# Designing a helical minibinder against ubiquitin-conjugating enzyme E2-18 kDa

This site on ubiquitin-conjugating enzyme E2-18 kDa posed a problem of mixed chemistry. Leucines on the target's strands and C-terminal end lay among polar side chains and loops carrying acidic residues. A binder had to cover the nonpolar surface without leaving the neighbouring polar groups cut off from water and short of partners.

Target sequence: MSKAMALRRLMKEYKELTENGPDGITAGPSNEDDFFTWDCLIQGPDGTPFEGGLYPATLKFPSDYPLGPPTLKFECEFFHPNVYKDGTVCISILHAPGDDPNMYESSSERWSPVQSVEKILLSVMSMLAEPNDESGANIDACKMWREDREEYCRVVRRLARKTLGL

Starting design, a minibinder of 72 residues: GMTFAEQIEARIEQNQKEAAYAKNQVKAYKEKEEKQGKPLSKAERRMVRRYEMWHLTLEIKIELLRKLLPKQ

Backbone model:
Amino acid sequence: MSKAMALRRLMKEYKELTENGPDGITAGPSNEDDFFTWDCLIQGPDGTPFEGGLYPATLKFPSDYPLGPPTLKFECEFFHPNVYKDGTVCISILHAPGDDPNMYESSSERWSPVQSVEKILLSVMSMLAEPNDESGANIDACKMWREDREEYCRVVRRLARKTLGL
Amino acid sequence: GMTFAEQIEARIEQNQKEAAYAKNQVKAYKEKEEKQGKPLSKAERRMVRRYEMWHLTLEIKIELLRKLLPKQ
């Protein structure tokens, strides 16, 4: 897969996302000369402790996209079982079969060339509402989510307000 | 000290000032491009995109902050 073919695919996905993207998500290239890095703004889903927060994130695409998945990294302070302390998102759709750092269950959807940025972002929204405690990227968040859900929600809500400067 | 509602209103006002600044920066670059009769440089186009994203971010924050106010 050539870099030119990857660029054509990314331009198509950007157009589709701009025209019919999920509510609460804005995503696109950081600048016109680099389609392989996208800025994302993710609004916390209603009914989750992330509600009311606005979370910047970065997608970085491999030159052989869509053969390989992008990486997704939150660029703000973030607390979630499936997000490393450095902001890197760790969910099954971002890993090809056999590339599993957490040995995801066989029913978990993995990366393949038929996936898309839209599907990644929808999977992130699902992750925010329903953490996968079997794939702990943040051990402190996993423990708190499992053992003290009320405190988990308090921490997340505090960070959501912090994204607004409160 | 300020109440929670007063803190939210102060944040909204600050974000509105910053959004106006960002919008004016975009306008200034577009006026420069028109006046010079040639495209902005690559670096200048990157700055315009940064100001546009900053403006968008601030407008979303203002909307979210308004939802936190106790009435309405």

Each round mutated the best design so far, called the parent. All structures and binding changes were computed, and none was checked by experiment.

## The target's C-terminus and acidic loop

Round 1 made N15Y in the binder's first helix, where Asn15 had no lasting contact with the target. The prediction was that, if tested, the variant should come out ahead of the parent. Tyr15 lay against the target's Leu164 and hydrogen-bonded to its backbone. The longer side chain probably bridged a gap, offering a ring to the leucine and a polar group to the main chain. N15Y was carried forward.

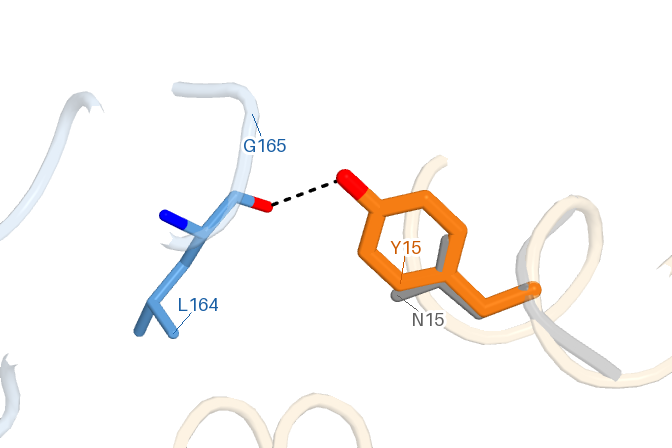
N15Y beside the target's Leu164 and Gly165, with the old side chain in gray, the new one in orange and target residues in blue. These views use one predicted model apiece and draw its polar contacts as dashes; the description keeps to bonds found in a majority of the models.

Round 2 paired R46Y with R49K in the second helix. Both arginines had touched the target's Asn31, with Arg46 forming a salt bridge to Asp33 and Arg49 another to Glu32. Computationally, the variant bound comparably to the parent, which was retained. Tyr46 rested on the target's Ser30 and Asn31, while Lys49 only grazed Tyr14, Pro29 and Ser30. The binder's Leu56 lost the target's Leu41, but a new salt bridge from binder Lys42 to Asp33 may have helped offset the losses.

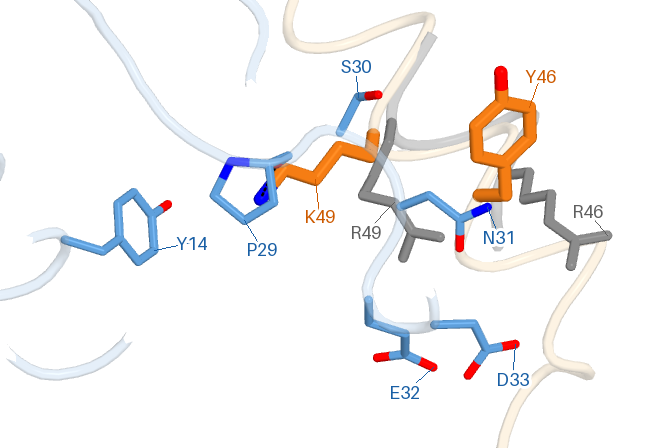
R46Y and R49K with the target's Tyr14 and the stretch from Pro29 to Asp33.

Round 3 combined K61L, L65V and L68Y. Lys61 had lain against the target's Leu54 and Leu164 and hydrogen-bonded to the backbone of Thr163. Leu65 had covered the target's Leu164 and Leu166, which Leu68 only brushed. The variant's predicted affinity seemed far lower than the parent's, and it was dropped. No reliable bound arrangement emerged, so contacts could not explain the result. Removing the lysine's hydrogen bond and shortening Leu65 were plausible but unseparated causes.

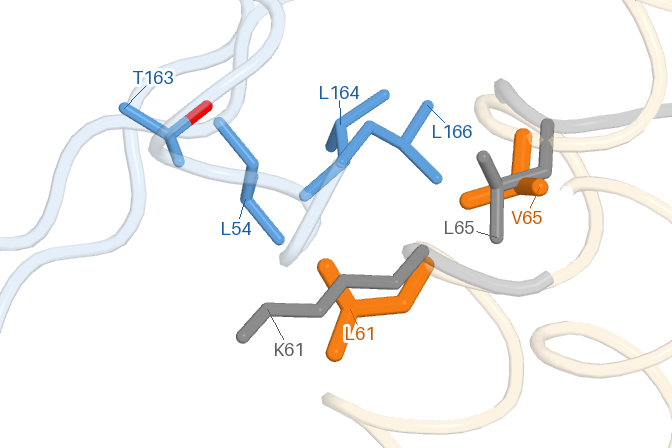
K61L and L65V near the target's Leu54, Thr163, Leu164 and Leu166.

Round 4 made Y15M, R46Y and L65Y. On the target, Tyr15 had held Leu164, Arg46 had engaged Asn31 and Asp33, and Leu65 had covered Leu164 and Leu166. With these mutations applied, predicted binding was greatly reduced, and the parent stayed. Met15 found no steady partner and Tyr46 skimmed Ser30 and Asn31, although Tyr65 kept both leucines and bonded to the Leu164 backbone. The binder's Ile8 and Arg11 also stopped packing against target Leu166 and Gly165, suggesting that the first helix had loosened its grip.

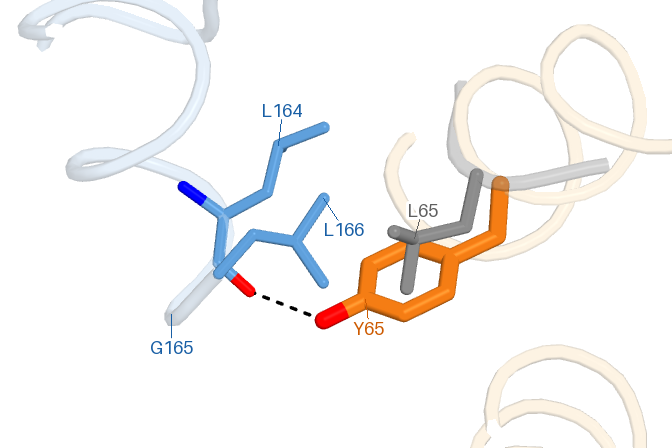
L65Y beside the target's Leu164, Gly165 and Leu166.

## The strand surface and its borders

Round 5 tried L64M, at a leucine that had sat against the target's Gly52 and Leu164. Against the target, the variant was predicted to perform worse than the parent, and it was set aside. Met64 kept those contacts and also reached Gln43, Gly53 and Leu54, so wider contact did not mean a better fit. Compact leucine may have suited the space better, and a flexible methionine generally costs more to hold still.

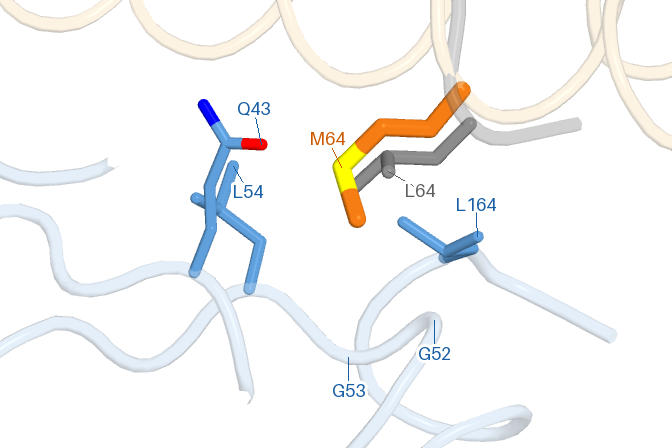
L64M among the target's Gln43, Gly52, Gly53, Leu54 and Leu164.

Round 6 brought together R49K, M53F and W54E. Arg49 had engaged the target's Asn31 and Glu32, Met53 had touched its Leu41, and the binder's Trp54 had no regular partner. The modelling suggested that this binder might well hold the target more avidly, and it became the parent. Lys49 lay along target Pro29, Ser30 and Asn31, Phe53 spanned Asp39 and Leu41, and Glu54 made no lasting contact. Broader coverage of the strand could have helped, but no mutation could be credited alone.

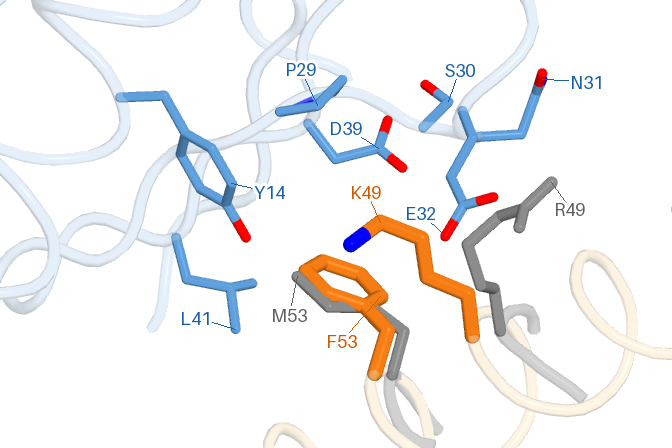
R49K and M53F with target residues including Pro29 to Glu32, Asp39 and Leu41.

Round 7 made Y15R, R45M and L68Q. Tyr15 had supplied packing and a hydrogen bond at the target's Leu164, Arg45 had paired with its Glu32, and Leu68 had brushed its Leu164 and Leu166. If tested, the variant was expected to fall far behind the parent, so it was discarded. Arg15 scarcely reached Leu164 and Gly165, Met45 could form no salt bridge, and Gln68 had no steady contact. The binder's Phe4 and Arg11 lost packing on target Arg161 and Gly165. As in round 4, replacing Tyr15 accompanied a looser first helix, though other mutations again confounded the inference.

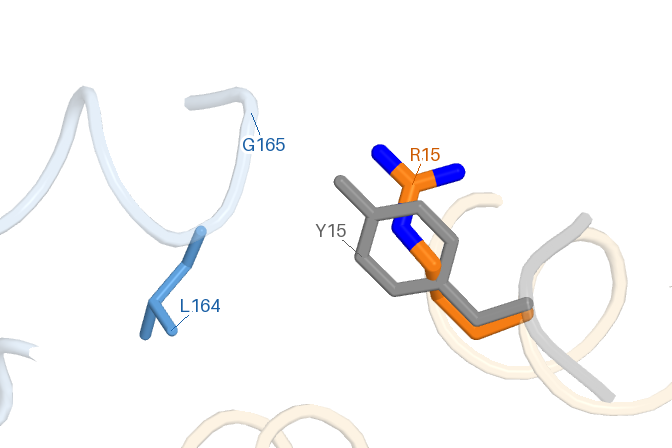
Y15R next to the target's Leu164 and Gly165.

Round 8 combined L56F with L64M. Leu56 had rested on the target's Thr26, and Leu64 on its Gly52 and Leu164. In the calculations, the variant bound unfavorably compared with the parent and was not kept. Phe56 added target Leu41 and Met64 added Gly53 and Leu54, but the binder's Ile60 lost target Gln43. Given round 5, the methionine was the likelier cause.

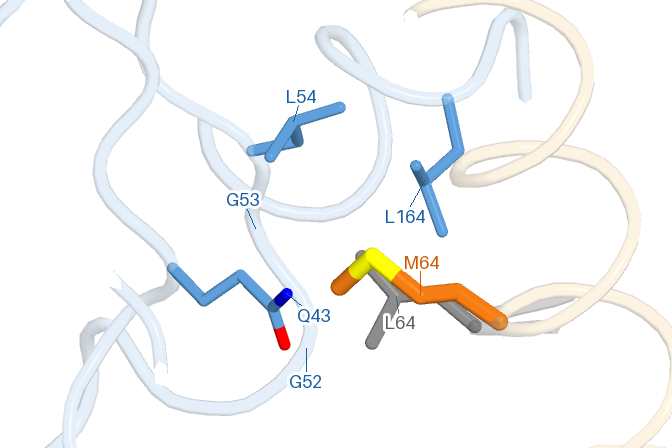
L64M with the target's Gln43, Gly52 to Leu54, and Leu164.

## The binder's N-terminus and the middle of its second helix

Round 9 made F4Y, K49R and F53Q. Phe4 had touched the target's Arg161 and Leu166, Lys49 its Pro29 to Asn31, and Phe53 its Asp39 and Leu41. Computed affinity seemed about the same as that of the parent, which stayed. Tyr4 made only glancing contact, Gln53 had no steady partner, and the binder's Leu56 lost target Thr26. A hydrogen bond from Arg49 to the Pro29 backbone and a salt bridge from binder Lys42 to target Asp33 may have compensated. A ring at position 53 was apparently dispensable in this combination.

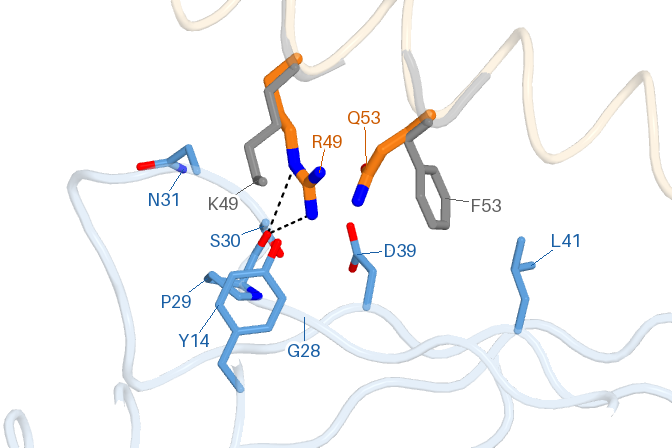
K49R and F53Q facing the target's Tyr14, Gly28 to Asn31, Asp39 and Leu41.

Round 10 tried M2L in the binder's opening loop, where Met2 had no persistent target contact. With M2L applied, predicted binding was maintained, and the mutation was not adopted. Leu2 found no partner either, presumably because this position lay outside the interface.

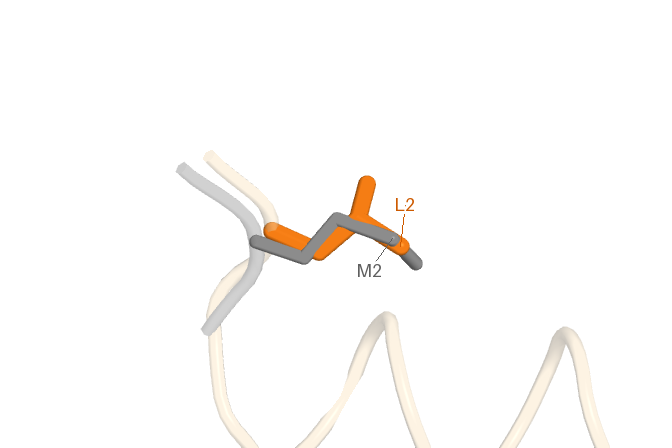
M2L, with no target residue near enough to be drawn.

Round 11 took L56F alone, replacing the leucine that lay on the target's Thr26. The variant was predicted to perform on par with the parent, so Leu56 remained. Phe56 covered target Thr26 and Leu41, and the binder's Lys42 gained a salt bridge to target Asp33. The position seemed to accept a ring without rewarding it, which further implicated L64M in round 8.

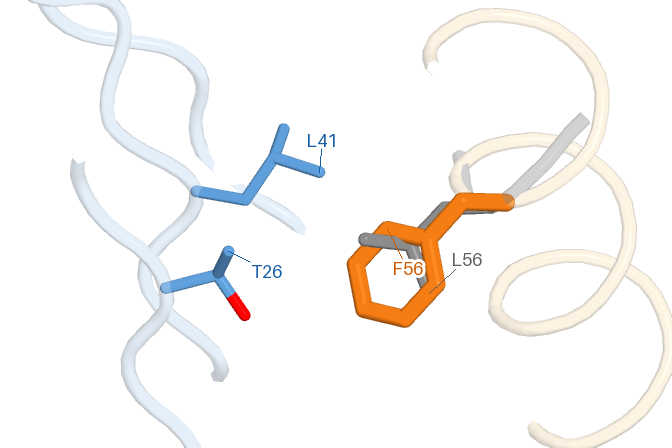
L56F over the target's Thr26 and Leu41.

Round 12 made K49A, trimming the lysine that ran along the target's Pro29, Ser30 and Asn31. By prediction, the binder might well hold the target just as before, and the parent was unchanged. Ala49 merely grazed Ser30. The lysine's contacts therefore seemed to be worth little, perhaps because ordering a long side chain cost as much as they returned.

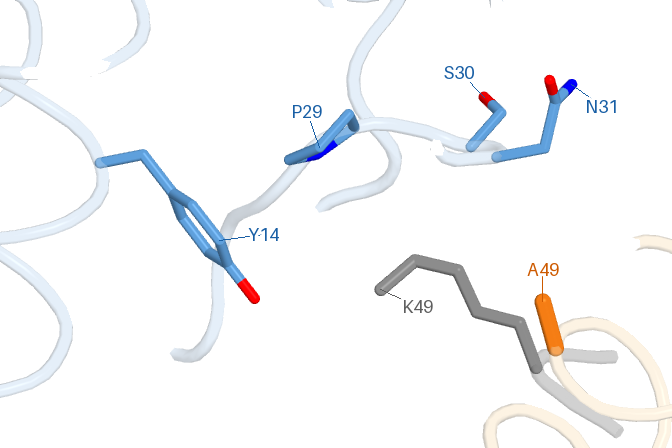
K49A near the target's Tyr14, Pro29, Ser30 and Asn31.

## The two ends of the second helix

Round 13 paired L64F with L68Q. Leu64 had sat against the target's Gly52 and Leu164, with Leu68 at the fringe of its Leu164 and Leu166. In a test, the variant would be expected to trail the parent, and it was dropped. Phe64 spread onto target Gln43, Gly53 and Leu54, while Gln68 stayed marginal. The binder's Phe4, Ile60 and Lys61 lost target Arg161, Gln43 and Leu54, respectively. The ring may have crowded its neighbours, although L68Q could have contributed.

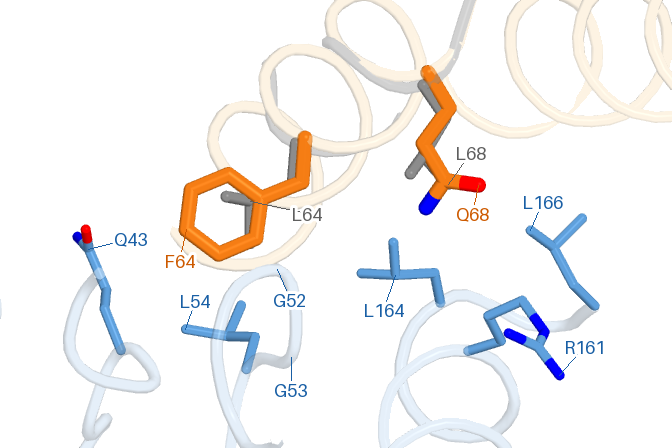
L64F and L68Q with the target's Gln43, Gly52 to Leu54, Arg161, Leu164 and Leu166.

Round 14 tried K42N, at a lysine that had only brushed the target's Asp33. Computationally, the variant bound much like the parent, and Lys42 was retained. Asn42 touched Asp33 just as lightly, suggesting that this parent did not depend on a positive charge there.

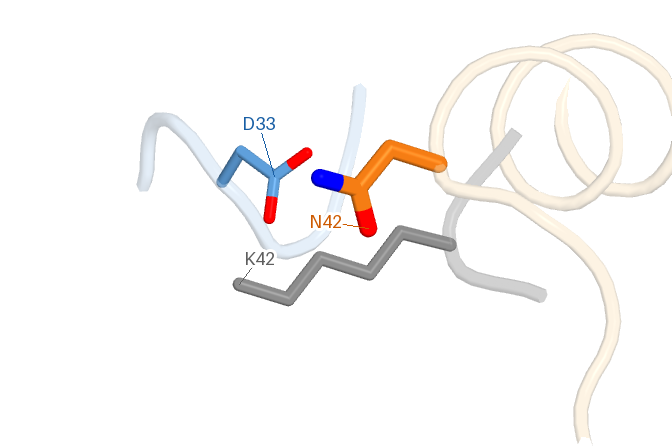
K42N beside the target's Asp33.

Round 15 combined I60Q, K61M and L65V. Ile60 had covered the target's Gln43 and Leu54, Lys61 its Leu54 and Leu164, and Leu65 its Leu164 and Leu166. Modelled affinity appeared far lower than the parent's, and the variant was discarded. It could not be placed reliably on the target, leaving no new contacts to interpret. Like round 3, it altered Lys61 and Leu65 together, which pointed to this patch as an anchor without singling out a residue.

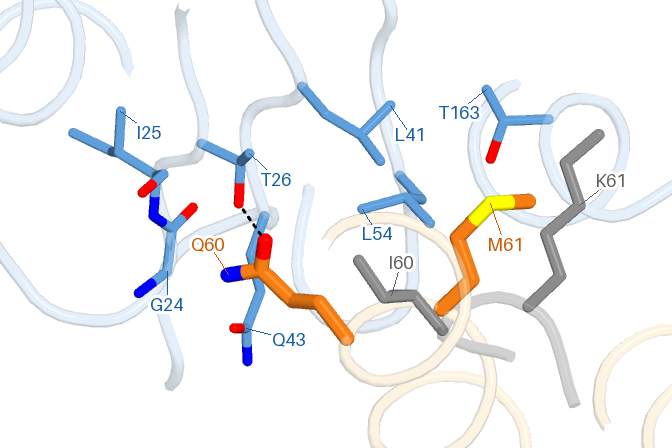
I60Q and K61M with target residues including Thr26, Leu41, Gln43, Leu54 and Thr163.

Round 16 made R46Y and P70A. Arg46 had touched the target's Asn31 and paired with its Asp33, while Pro70 had no steady contact. With both applied, predicted binding was enhanced, and both were kept. Tyr46 lay on Asn31, and Ala70 remained without a partner. The binder's Lys42 now rested against Asp33, its Arg45 formed a salt bridge there, and its Arg50 hydrogen-bonded to the backbone of target Ser30. This rearrangement may have helped, or alanine may have steadied the helix. R46Y had brought no net gain in earlier combinations, so credit remained unresolved.

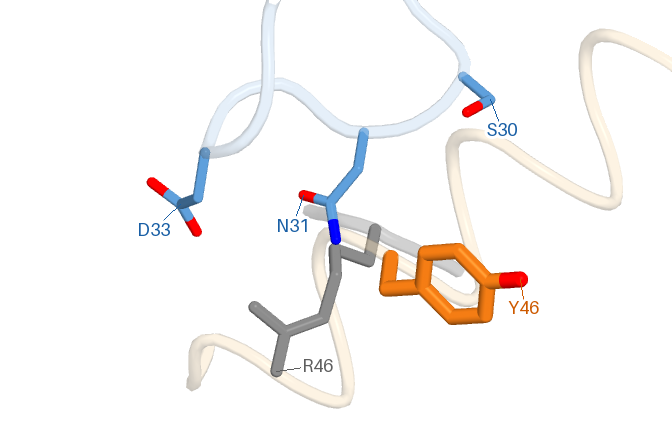
R46Y beside the target's Ser30, Asn31 and Asp33.

## The whole interface

The best design came from round 16 and carried N15Y, R46Y, R49K, M53F, W54E and P70A. It was predicted to bind far better than the starting design, with a confidently modelled interface.

Final sequence: GMTFAEQIEARIEQYQKEAAYAKNQVKAYKEKEEKQGKPLSKAERYMVKRYEFEHLTLEIKIELLRKLLAKQ

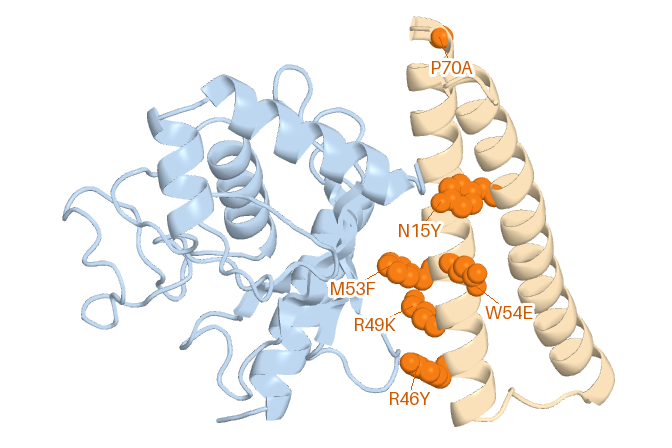
The final complex, with the target in pale blue, the binder in pale orange and side chains that differ from the start as orange spheres.

The predictions favored gripping the target's C-terminal Leu164 to Leu166 with both helices. On the first, that meant tyrosine at position 15 for packing and a backbone hydrogen bond, the only gain traced to a single mutation, supported by Phe4, Ile8 and Arg11. On the second, it meant aliphatic Ile60, Leu64 and Leu65 across the target's Leu54, Leu164 and Leu166, with Lys61 offering both a hydrocarbon stem and a donor to the target's Thr163 backbone.

Elsewhere the predictions allowed more freedom. Binder position 56 accepted leucine or phenylalanine, and positions 2, 42, 49 and, in combination, 53 tolerated change. At the target's Ser30 to Asp33 loop, the favored design set Tyr46 among the basic Lys42, Arg45 and Arg50. The changes to avoid were methionine or phenylalanine at position 64, and combinations that replaced Tyr15 or altered Lys61 and Leu65 together.